# Substitutions in an antibody Fv against a DUF541 domain-containing protein

The target is a DUF541 domain-containing protein from Microbacteriaceae.

Target sequence: MTKVVGTLRSTETQDSEGSGDNISEARQAAIAALNLDGFELQQVNTVTSKATGETTIKARARSTATKPLEASGANYSAALESYRASVLEGWQSQNLREVRE

Starting Fv, numbered sequentially along each chain: VH: QVQLVESGGGVVRPGRSLRLSCAASGFTFSDSEMNWVRQAPGKGLEWVAYIHSRRNKKYYRDSVKGRFTISRDDSKNTLYLQMNSLRTEDTAVYYCARDNAIDGSGYETDDEGLVWGLGTTVTVSS VL: DIVMTQSPLSLSVTPGEPASISCRSSQSVIVTNGISFLDWYLQKPGHSPQLLIYLNSLRASGVPDRFSGSGSGTEYTLKISRVEAEDVGVYYCMQEGPNSLTFGQGTKLEIK

In silico complex, binder last:
């Protein structure tokens, strides 16, 4: 019997936009619009429209939620196949490893 | 590609004037907040002046207020620093710095914060 | 005006070893939703400064993950997990004000 273990991390994101009299105010507005309870800031970018010349600050946060996942099989290939079939929709596997018992 | 090229530096005596220029390309200059930052020989970075993108609002460090004037000409994509009543302590490399990370194409980027020019040297000595 | 104080002012580091640079502000920097408006710059010898870290913890484009920023309130830290020869230069923290910027005095990093 072979066992594999890993961690699922949620793929959920939040996006926000902000504007203001200057870049500092716009950046603050974009960040303030995020709910960072259970999320971590991932990216902040300044975007200017070619058509209008308007500047927008965009921010993205990603969920920090994780769940453990494990599966077993007759061999590594069977355990891995079972593991992959168990990955929840909206979740991404990380830190997959074989466990010897 | 973002470029900032400063010019107008030189050697002058105390009490004289210089005008620095910064030629900008590769981004939407009229939407950019612009700064001058200086670095005295062997010293750290020192912010000098800031100009707002659309309202032409200006801010200065205390030691240059009344002597220096930041300005911009959006039709020429050029930032200026008029330096009057120069003192020996104004001796530095002067950098033009843009405060947004847009490449002028309207794309999202990770290049937040200041993008710096090459610098121009001002020497004020007797 | 806010004063940014860095320590140490100079480091000499063996390649492959970690380095840590502190930045202390005389008053709180701008904080929004727990995110501090504090940046880190590297000025390599003979070059203009370049952004490393913005908003305390976000790496600028092309910056290796061995660079990290942390801190809150009035105390902030830049860490380099494994120093490489290309990391030589002067590191500056900078607080972003609404209408002004303030730099620390710089920390020179050298390779032994």
């Amino acid at each position: 019997m072979t066992k594999v273990v890993g961690t699922l991390r949620s793929t959920e994101t939040q996006d926000s936009e902000g504007s203001g009299d200057n870049i500092s105010e716009a950046r603050q507005a974009a960040i303030a619009a995020l709910n960072l309870d259970g999320f971590e800031l991932q990216q902040v970018n300044t975007v200017t429209s070619k058509a209008t010349g308007e500047t927008t600050i965009k921010a993205r946060a990603r969920s920090t939620a994780t769940k453990p996942l494990e599966a077993s099989g007759a061999n590594y290939s069977a355990a891995l196949e079972s593991y992959r079939a168990s990955v929840l929709e909206g979740w991404q596997s990380q830190n997959l490893r074989e466990v010897r018992e | 590609q973002v470029q900032l090229v400063e010019s107008g530096g030189g050697v002058v005596r105390p009490g004289r004037s210089l005008r620095l220029s910064c030629a900008a390309s590769g981004f939407t200059f009229s939407d950019s907040e612009m700064n001058w930052v200086r670095q005295a020989p062997g010293k750290g970075l020192e912010w000098v002046a800031y100009i707002h993108s659309r309202r032409n609002k200006k801010y200065y460090r205390d030691s240059v207020k009344g002597r220096f004037t930041i300005s911009r000409d959006d039709s020429k994509n050029t930032l200026y620093l008029q330096m009057n009543s120069l003192r020996t302590e104004d001796t530095a490399v002067y950098y033009c710095a843009r405060d947004n990370a847009i490449d002028g194409s309207g794309y999202e980027t990770d290049d937040e914060g200041l993008v710096w020019g090459l610098g121009t040297t001002v020497t004020v000595s007797s | 005006d806010i004063v940014m104080t860095q320590s140490p002012l100079s480091l000499s580091v063996t390649p492959g070893e970690p380095a840590s640079i502190s930045c202390r502000s005389s008053q709180s920097v701008i904080v929004t939703n727990g995110i501090s408006f504090l940046d880190w710059y590297l000025q390599k010898p003979g070059h203009s400064p370049q952004l490393l870290i913005y908003l305390n913890s976000l790496r600028a484009s092309g910056v290796p993950d061995r660079f990290s920023g942390s801190g809150s309130g009035t105390e902030y830290t830049l860490k380099i997990s494994r120093v490489e020869a290309e990391d030589v230069g002067v590191y500056y923290c900078m607080q972003e004000g609404p209408n002004s910027l303030t730099f620390g005095q710089g920390t020179k990093l050298e390779i032994k």

All structures and binding outcomes here come from computed models of the complex, and none is measured.

## VL Asn33Phe

VL Asn33Phe, in CDR-L1, gives a far poorer predicted binder than the starting Fv, which remains the parent sequence. The asparagine hydrogen-bonds to the target backbone at Ile31 and Leu34 while resting against Ile31 and Leu36. Phenylalanine cannot make those bonds and may be too bulky here. That is an inference, since the new complex is too uncertain to inspect.

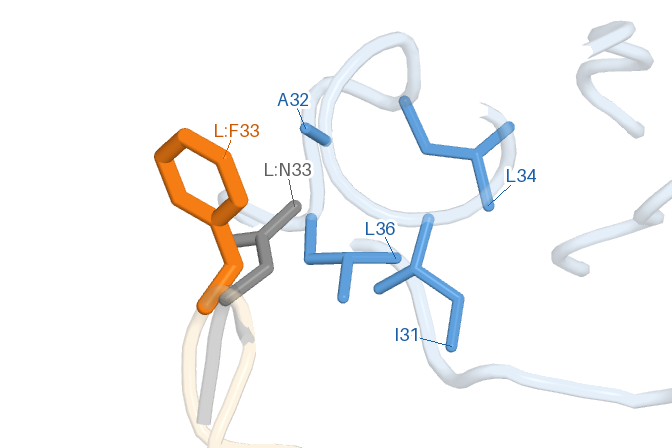
VL Asn33Phe, with the old side chain in gray, the new one in orange, and target Ile31, Ala32, Leu34 and Leu36 in blue. Throughout, dashed lines are the polar contacts of just the one model drawn; the text follows the consensus of the predictions, so the two can differ.

## VH His52Arg and VL Leu58Thr

With VH His52Arg and VL Leu58Thr, the modelled interaction gets much weaker. In the parent sequence, the CDR-H2 histidine bonds to the backbone of target Asp21 and touches Asn22, while the CDR-L2 leucine covers target Leu41, Gln42 and Gln43. The candidate has no reliable binding geometry, so the loss cannot be traced to either substitution. Both are dropped.

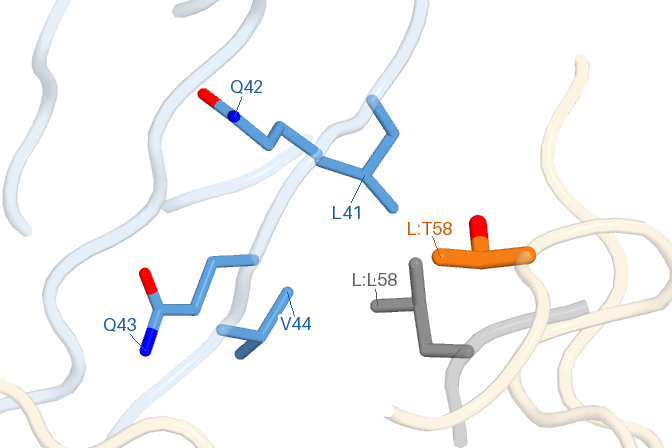
VL Leu58Thr beside target Leu41, Gln42, Gln43 and Val44.

## VH Thr109Ser and VL Thr32Val

Combining VH Thr109Ser with VL Thr32Val is predicted to strengthen binding, and both enter the parent sequence. The CDR-H3 serine keeps the main-chain hydrogen bond to target Asn45. In CDR-L1, valine gives up a hydrogen bond to target Gln28 but still lies against Gln28, Ile31 and Ala32. A nonpolar side chain is reasonable on that helical face, although the contacts do not reveal which change helps.

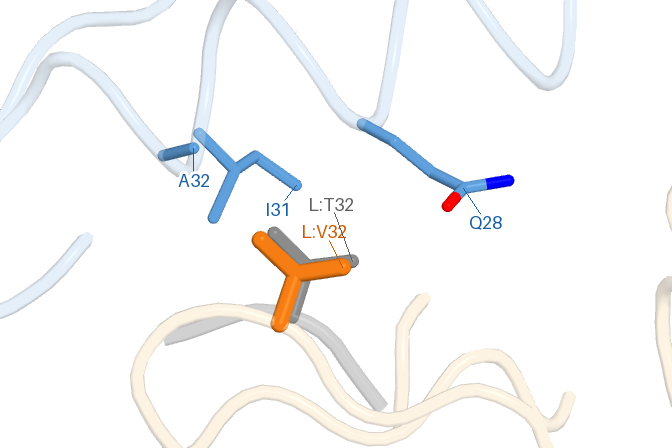
VL Thr32Val with target Gln28, Ile31 and Ala32.

## VH Ser109Trp

VH Ser109Trp leaves predicted binding about the same, and serine stays. The main-chain bond to target Asn45 is replaced by indole packing across Gln43, Asn45, Lys58, Ala59 and Arg60. These target strands can accommodate a large ring, but the added surface may only offset the lost bond.

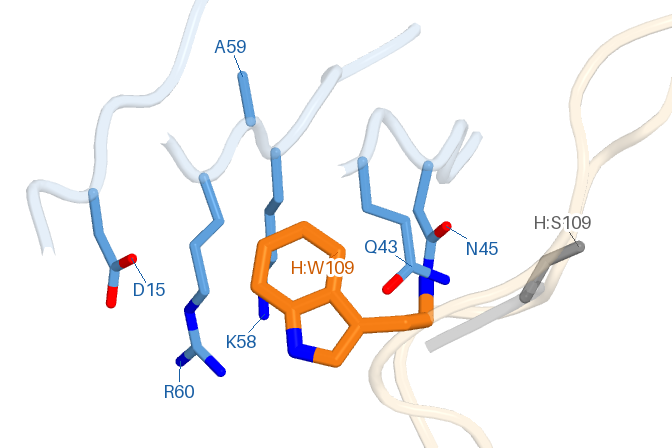
VH Ser109Trp near target Gln43, Asn45, Lys58 and Arg60, with the old binder overlaid on the new pose.

## VH His52Ser and VL Ile30Gly

Together, VH His52Ser and VL Ile30Gly make little difference to the modelled interaction and are not kept. Serine loses the histidine's hold on target Asp21 and Asn22, and glycine removes CDR-L1 packing against target Gln28. The salt bridge from VH Arg55 to target Asp21 also disappears. These contacts therefore seem dispensable in this parent sequence.

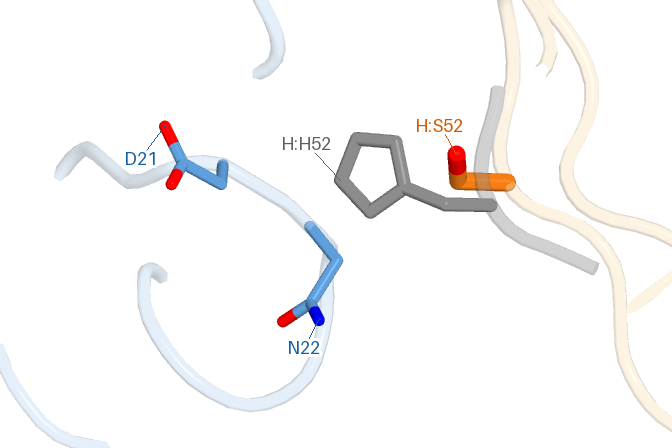
VH His52Ser with target Asp21 and Asn22.

## VL Leu58Val

The VL Leu58Val candidate is a comparable predicted binder, so leucine remains. The shorter valine reaches target Leu41 but no longer Gln42. Elsewhere, VH Tyr107 meets target Lys58, and framework VL Tyr54 settles against target Val44 and bonds to its backbone, which may compensate.

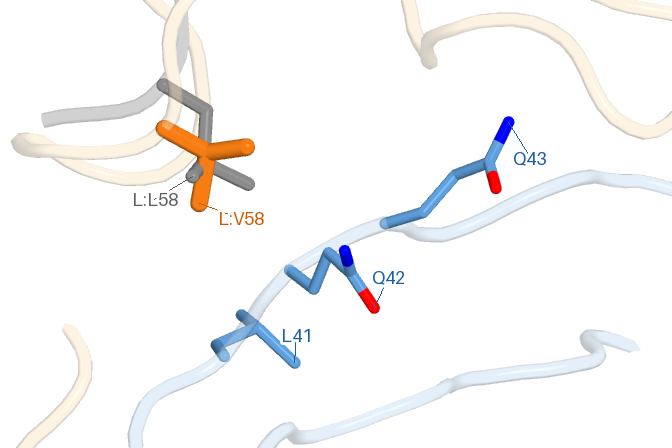
VL Leu58Val beside target Leu41, Gln42 and Gln43.

## VL Leu55Thr

VL Leu55Thr is predicted to weaken binding and is discarded. This CDR-L2 leucine spans two hydrophobic target residues, Ile31 on the helix and Val44 on a strand. Threonine loses both and only grazes target Leu41. It is probably too short and too polar to cover the patch between helix and strand.

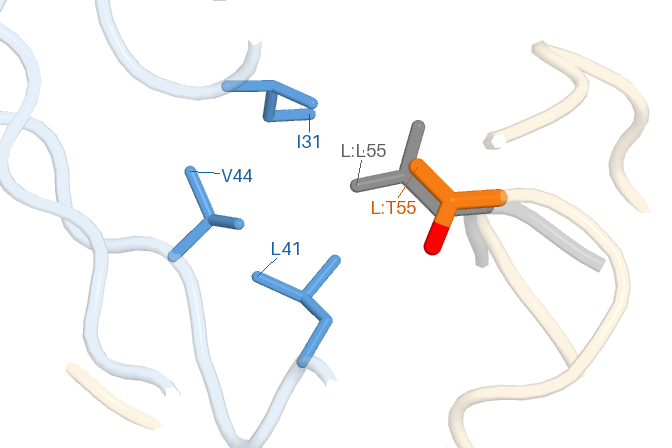
VL Leu55Thr among target Ile31, Leu41 and Val44.

## VH His52Ser and VH Ser109Trp

Pairing VH His52Ser with VH Ser109Trp leaves the modelled interaction essentially unchanged, and neither is adopted. Each behaves as before: serine lets go of target Asp21 and Asn22, while tryptophan trades the main-chain bond to target Asn45 for broad contact with the strands. Again, a larger contact surface brings no net benefit.

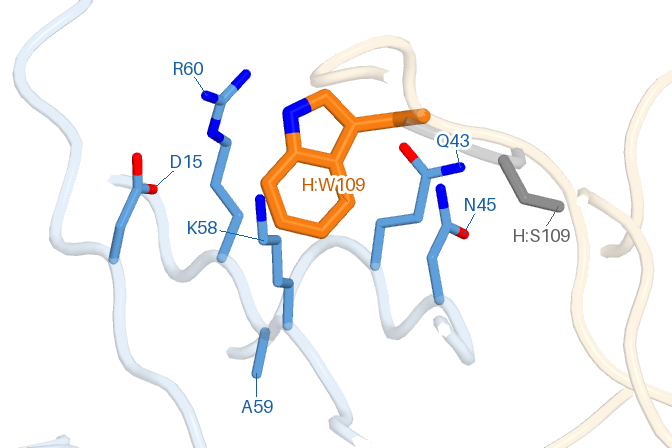
VH Ser109Trp with target Gln43, Asn45, Lys58 and Arg60, the old binder superposed on the new pose.

## VH Tyr107Phe and VL Asn99Tyr

The candidate carrying VH Tyr107Phe and VL Asn99Tyr is a better predicted binder and becomes the parent sequence. In CDR-H3, Tyr107 has no consistent partner, whereas phenylalanine lies across target Gln43, Lys58, Ala59 and Arg60 and bonds to Gln43 through its main chain. Removing the hydroxyl may let the ring settle on the aliphatic parts of those side chains.

In CDR-L3, Asn99 only brushes target Asn22, while tyrosine packs against it and hydrogen-bonds to target Asp21. Both sites gain contacts, so neither can take sole credit.

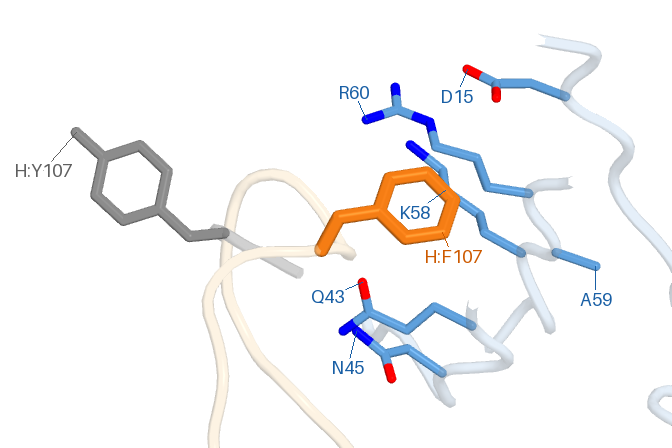
VH Tyr107Phe near target Gln43, Lys58, Ala59 and Arg60, with the old binder overlaid on the new pose.

## VH Glu33Ile

The modelled interaction gets weaker with VH Glu33Ile, so glutamate stays. This CDR-H1 residue contacts target Asn22 and Ile23 and hydrogen-bonds to the Ile23 backbone, where a helix begins. Exposed amides at a helix start are natural partners for a carboxylate. Isoleucine retains only the Ile23 packing, making the missing bond a plausible cause. VL Tyr99 also loses target Asp21 and Asn22, and VL Leu55 loses target Arg27.

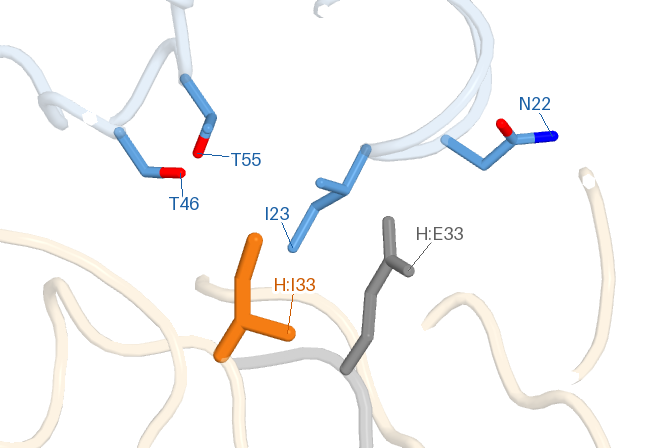
VH Glu33Ile with target Asn22, Ile23, Thr46 and Thr55.

## VH Ser109Phe and VL Tyr99Asn

VH Ser109Phe with the reversion VL Tyr99Asn makes a poorer predicted binder, and the parent sequence stands. VH position 109 merely exchanges a glancing contact with target Gln43 for one with Asn45. The VL asparagine loses the bond to target Asp21 and most of the Asn22 packing, and VL Leu55 leaves target Arg27. The contacts point toward the reversion, but its effect is not isolated.

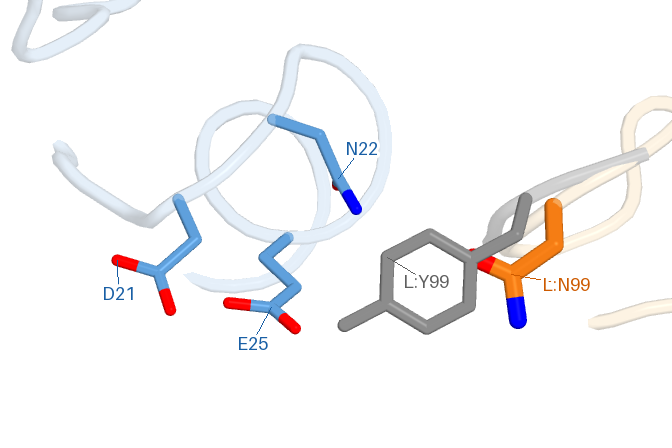
VL Tyr99Asn beside target Asp21, Asn22 and Glu25.

## VH Lys57Val and VL Pro98Tyr

Introducing VH Lys57Val and VL Pro98Tyr is predicted to weaken binding, and neither carries forward. Valine removes a CDR-H2 salt bridge to target Asp21. In CDR-L3, the proline's main-chain bond to target Asn22 gives way to a faint tyrosine contact with Ser24, and neighbouring VL Tyr99 loses target Asp21 and Asn22. VH Ile102 does gain target Val47. Proline may hold CDR-L3 in a useful shape, though either substitution could contribute.

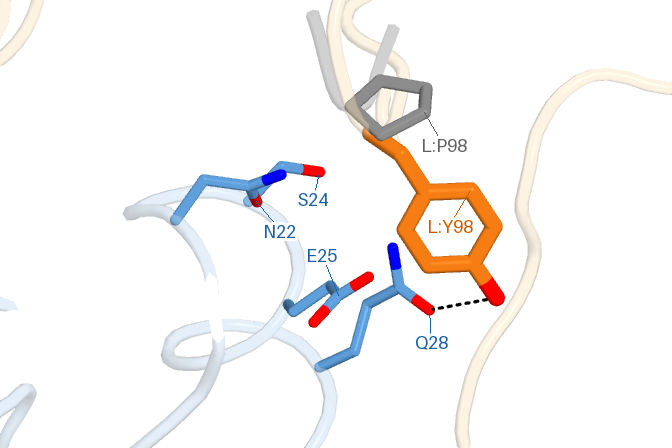
VL Pro98Tyr with target Asn22, Ser24, Glu25 and Gln28.

## VH Ile102Thr

VH Ile102Thr has no appreciable effect on predicted binding and is not retained. The CDR-H3 isoleucine leans on target Thr46, whereas threonine hydrogen-bonds to that residue's backbone. Exchanging nonpolar contact for a polar one appears to be an even trade here.

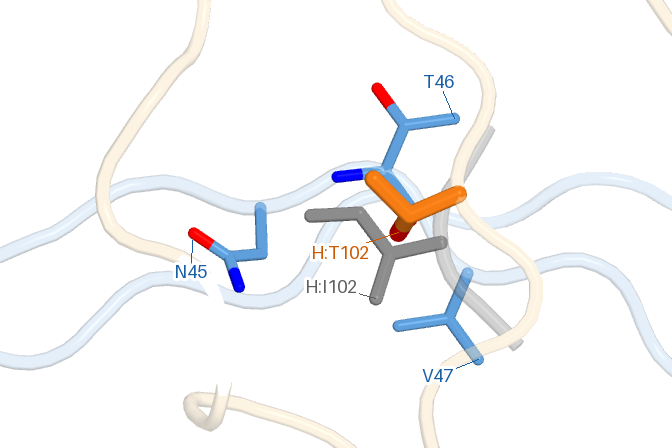
VH Ile102Thr alongside target Asn45, Thr46 and Val47.

## VH Glu112Tyr

With VH Glu112Tyr the modelled interaction gets stronger, and tyrosine joins the parent sequence. The CDR-H3 glutamate forms a salt bridge with target Arg27 in the starting Fv, but by now it only skims Arg27, Val44 and Asn45. Tyrosine packs against Arg27 and Val44, while VH Asp99 gains a salt bridge to that arginine and VH Ser109 gains main-chain bonds to target Gln43 and Asn45.

The ring probably fills this space better and helps seat the loop. The gain comes despite losing the VL Leu55 contact with target Arg27 and the VL Tyr99 bond to target Asp21.

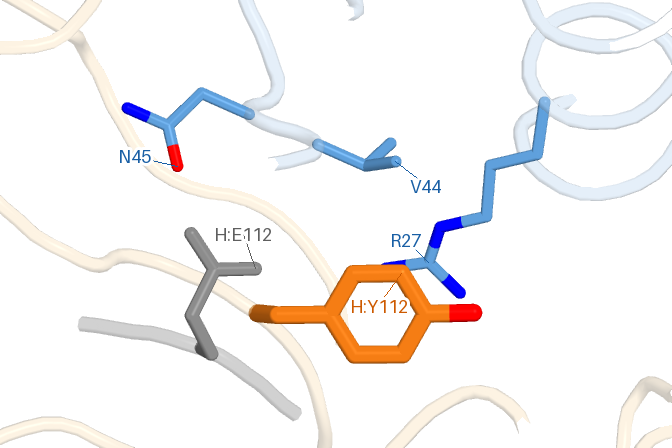
VH Glu112Tyr with target Arg27, Val44 and Asn45.

## VH Asp31Thr and VH Lys57Ala

Predicted binding holds level with VH Asp31Thr and VH Lys57Ala, so the parent sequence is unchanged. The CDR-H1 threonine keeps contact with target Thr48 and adds Gly53, and VH Asp110 gains a bond to target Gln43. Alanine gives up the salt bridge to target Asp21, and VL Tyr99 leaves target Asn22. Either these changes balance or the lost contacts matter little.

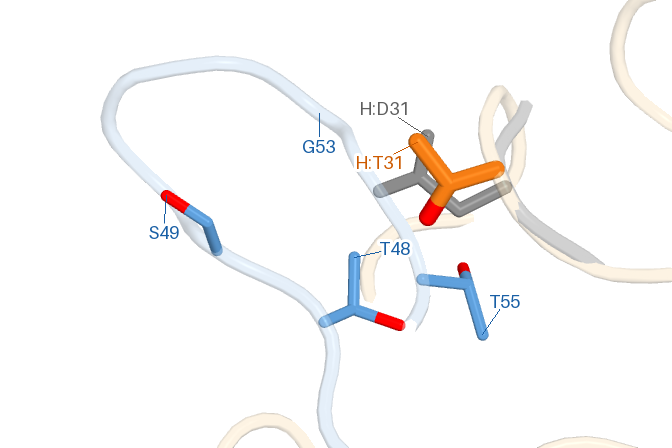
VH Asp31Thr near target Thr48, Ser49, Gly53 and Thr55.

## VH Asp99Glu

VH Asp99Glu yields a similar predicted binder, and aspartate remains. Both acids touch target Ile23 and pair with Arg27, suggesting that charge matters more than length at this CDR-H3 position. New contacts from VH Ile102 to target Val47 and Thr48, and from VH Asp110 to target Gln43, bring no clear advantage.

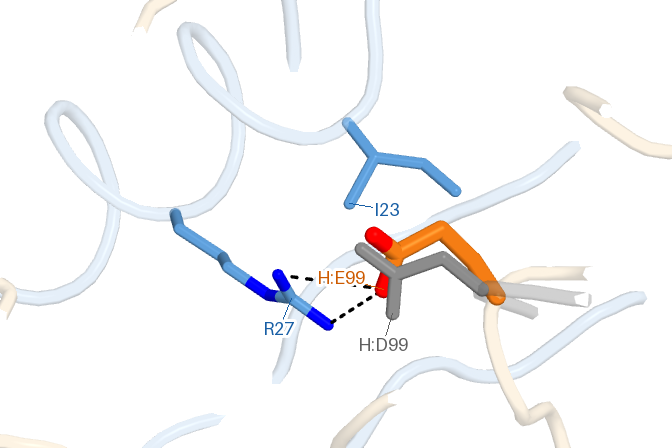
VH Asp99Glu beside target Ile23 and Arg27.

## VH Ile102Thr and VL Val32Thr

VH Ile102Thr plus the reversion VL Val32Thr leaves the modelled interaction much as it is, and neither is kept. Both residues at VH position 102 make only marginal contact around target Thr46. The VL threonine covers target Gln28, Ile31 and Ala32 just as valine does, and VL Tyr99 gains a bond to target Asn22. Valine thus seems inessential in this background.

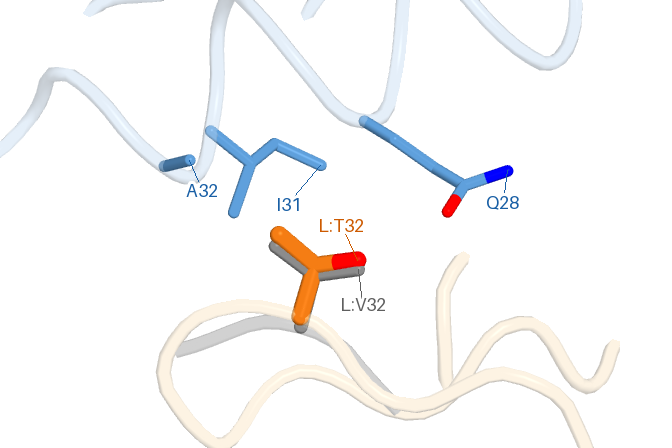
VL Val32Thr with target Gln28, Ile31 and Ala32.

## VH Arg54Glu and VL Ile30Leu

VH Arg54Glu and VL Ile30Leu together are predicted to leave binding about the same, and are not adopted. The charge reversal in CDR-H2 removes a hydrogen bond to the backbone of target Asp21, while leucine preserves the isoleucine's contact with target Gln28. Once more, an individual CDR-H2 contact appears expendable.

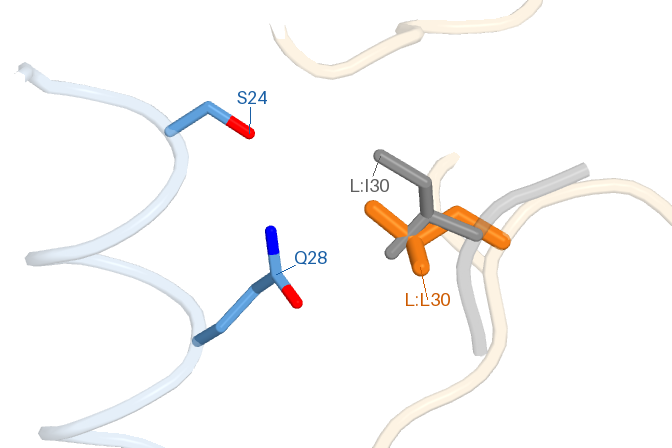
VL Ile30Leu near target Ser24 and Gln28.

## The resulting Fv

The best design overall carries VH Tyr107Phe, Thr109Ser and Glu112Tyr with VL Thr32Val and Asn99Tyr. It is a far better predicted binder than the starting Fv, although confidence in its modelled interface is moderate.

Its sequence: VH: QVQLVESGGGVVRPGRSLRLSCAASGFTFSDSEMNWVRQAPGKGLEWVAYIHSRRNKKYYRDSVKGRFTISRDDSKNTLYLQMNSLRTEDTAVYYCARDNAIDGSGFESDDYGLVWGLGTTVTVSS VL: DIVMTQSPLSLSVTPGEPASISCRSSQSVIVVNGISFLDWYLQKPGHSPQLLIYLNSLRASGVPDRFSGSGSGTEYTLKISRVEAEDVGVYYCMQEGPYSLTFGQGTKLEIK

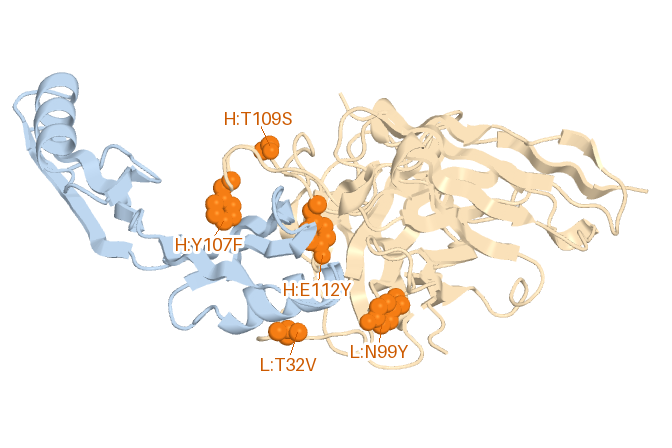
The whole complex, with the target in pale blue, the Fv in pale orange and side chains that differ from the start as orange spheres.

## What this target wants from a binder

The predictions favor hydrophobic and aromatic cover across the target's helix and strands. Single substitutions support leucine at VL 55, against target Ile31 and Val44, and tyrosine at VH 112, against target Arg27 and Val44. That arginine also pairs with VL Glu96 and an acid at VH 99, where aspartate and glutamate serve equally. VH Phe107 on the strands and VL Tyr99 beside target Asn22 are favored as a pair.

The models also favor keeping hydrogen bonds that involve a backbone: VL Asn33 to target Ile31 and Leu34, VH Glu33 to target Ile23 and, less certainly, VL Pro98 to target Asn22. They argue against replacing the first two with hydrophobic side chains, against a small polar residue at VL 55, and against combining VH Arg52 with VL Thr58.

There is more latitude at VL 30 and 32, at VH 31 and 102, and in individual CDR-H2 contacts with target Asp21. Bulk at VH 109 offers no predicted gain over serine, whose main chain already bonds to the target strand.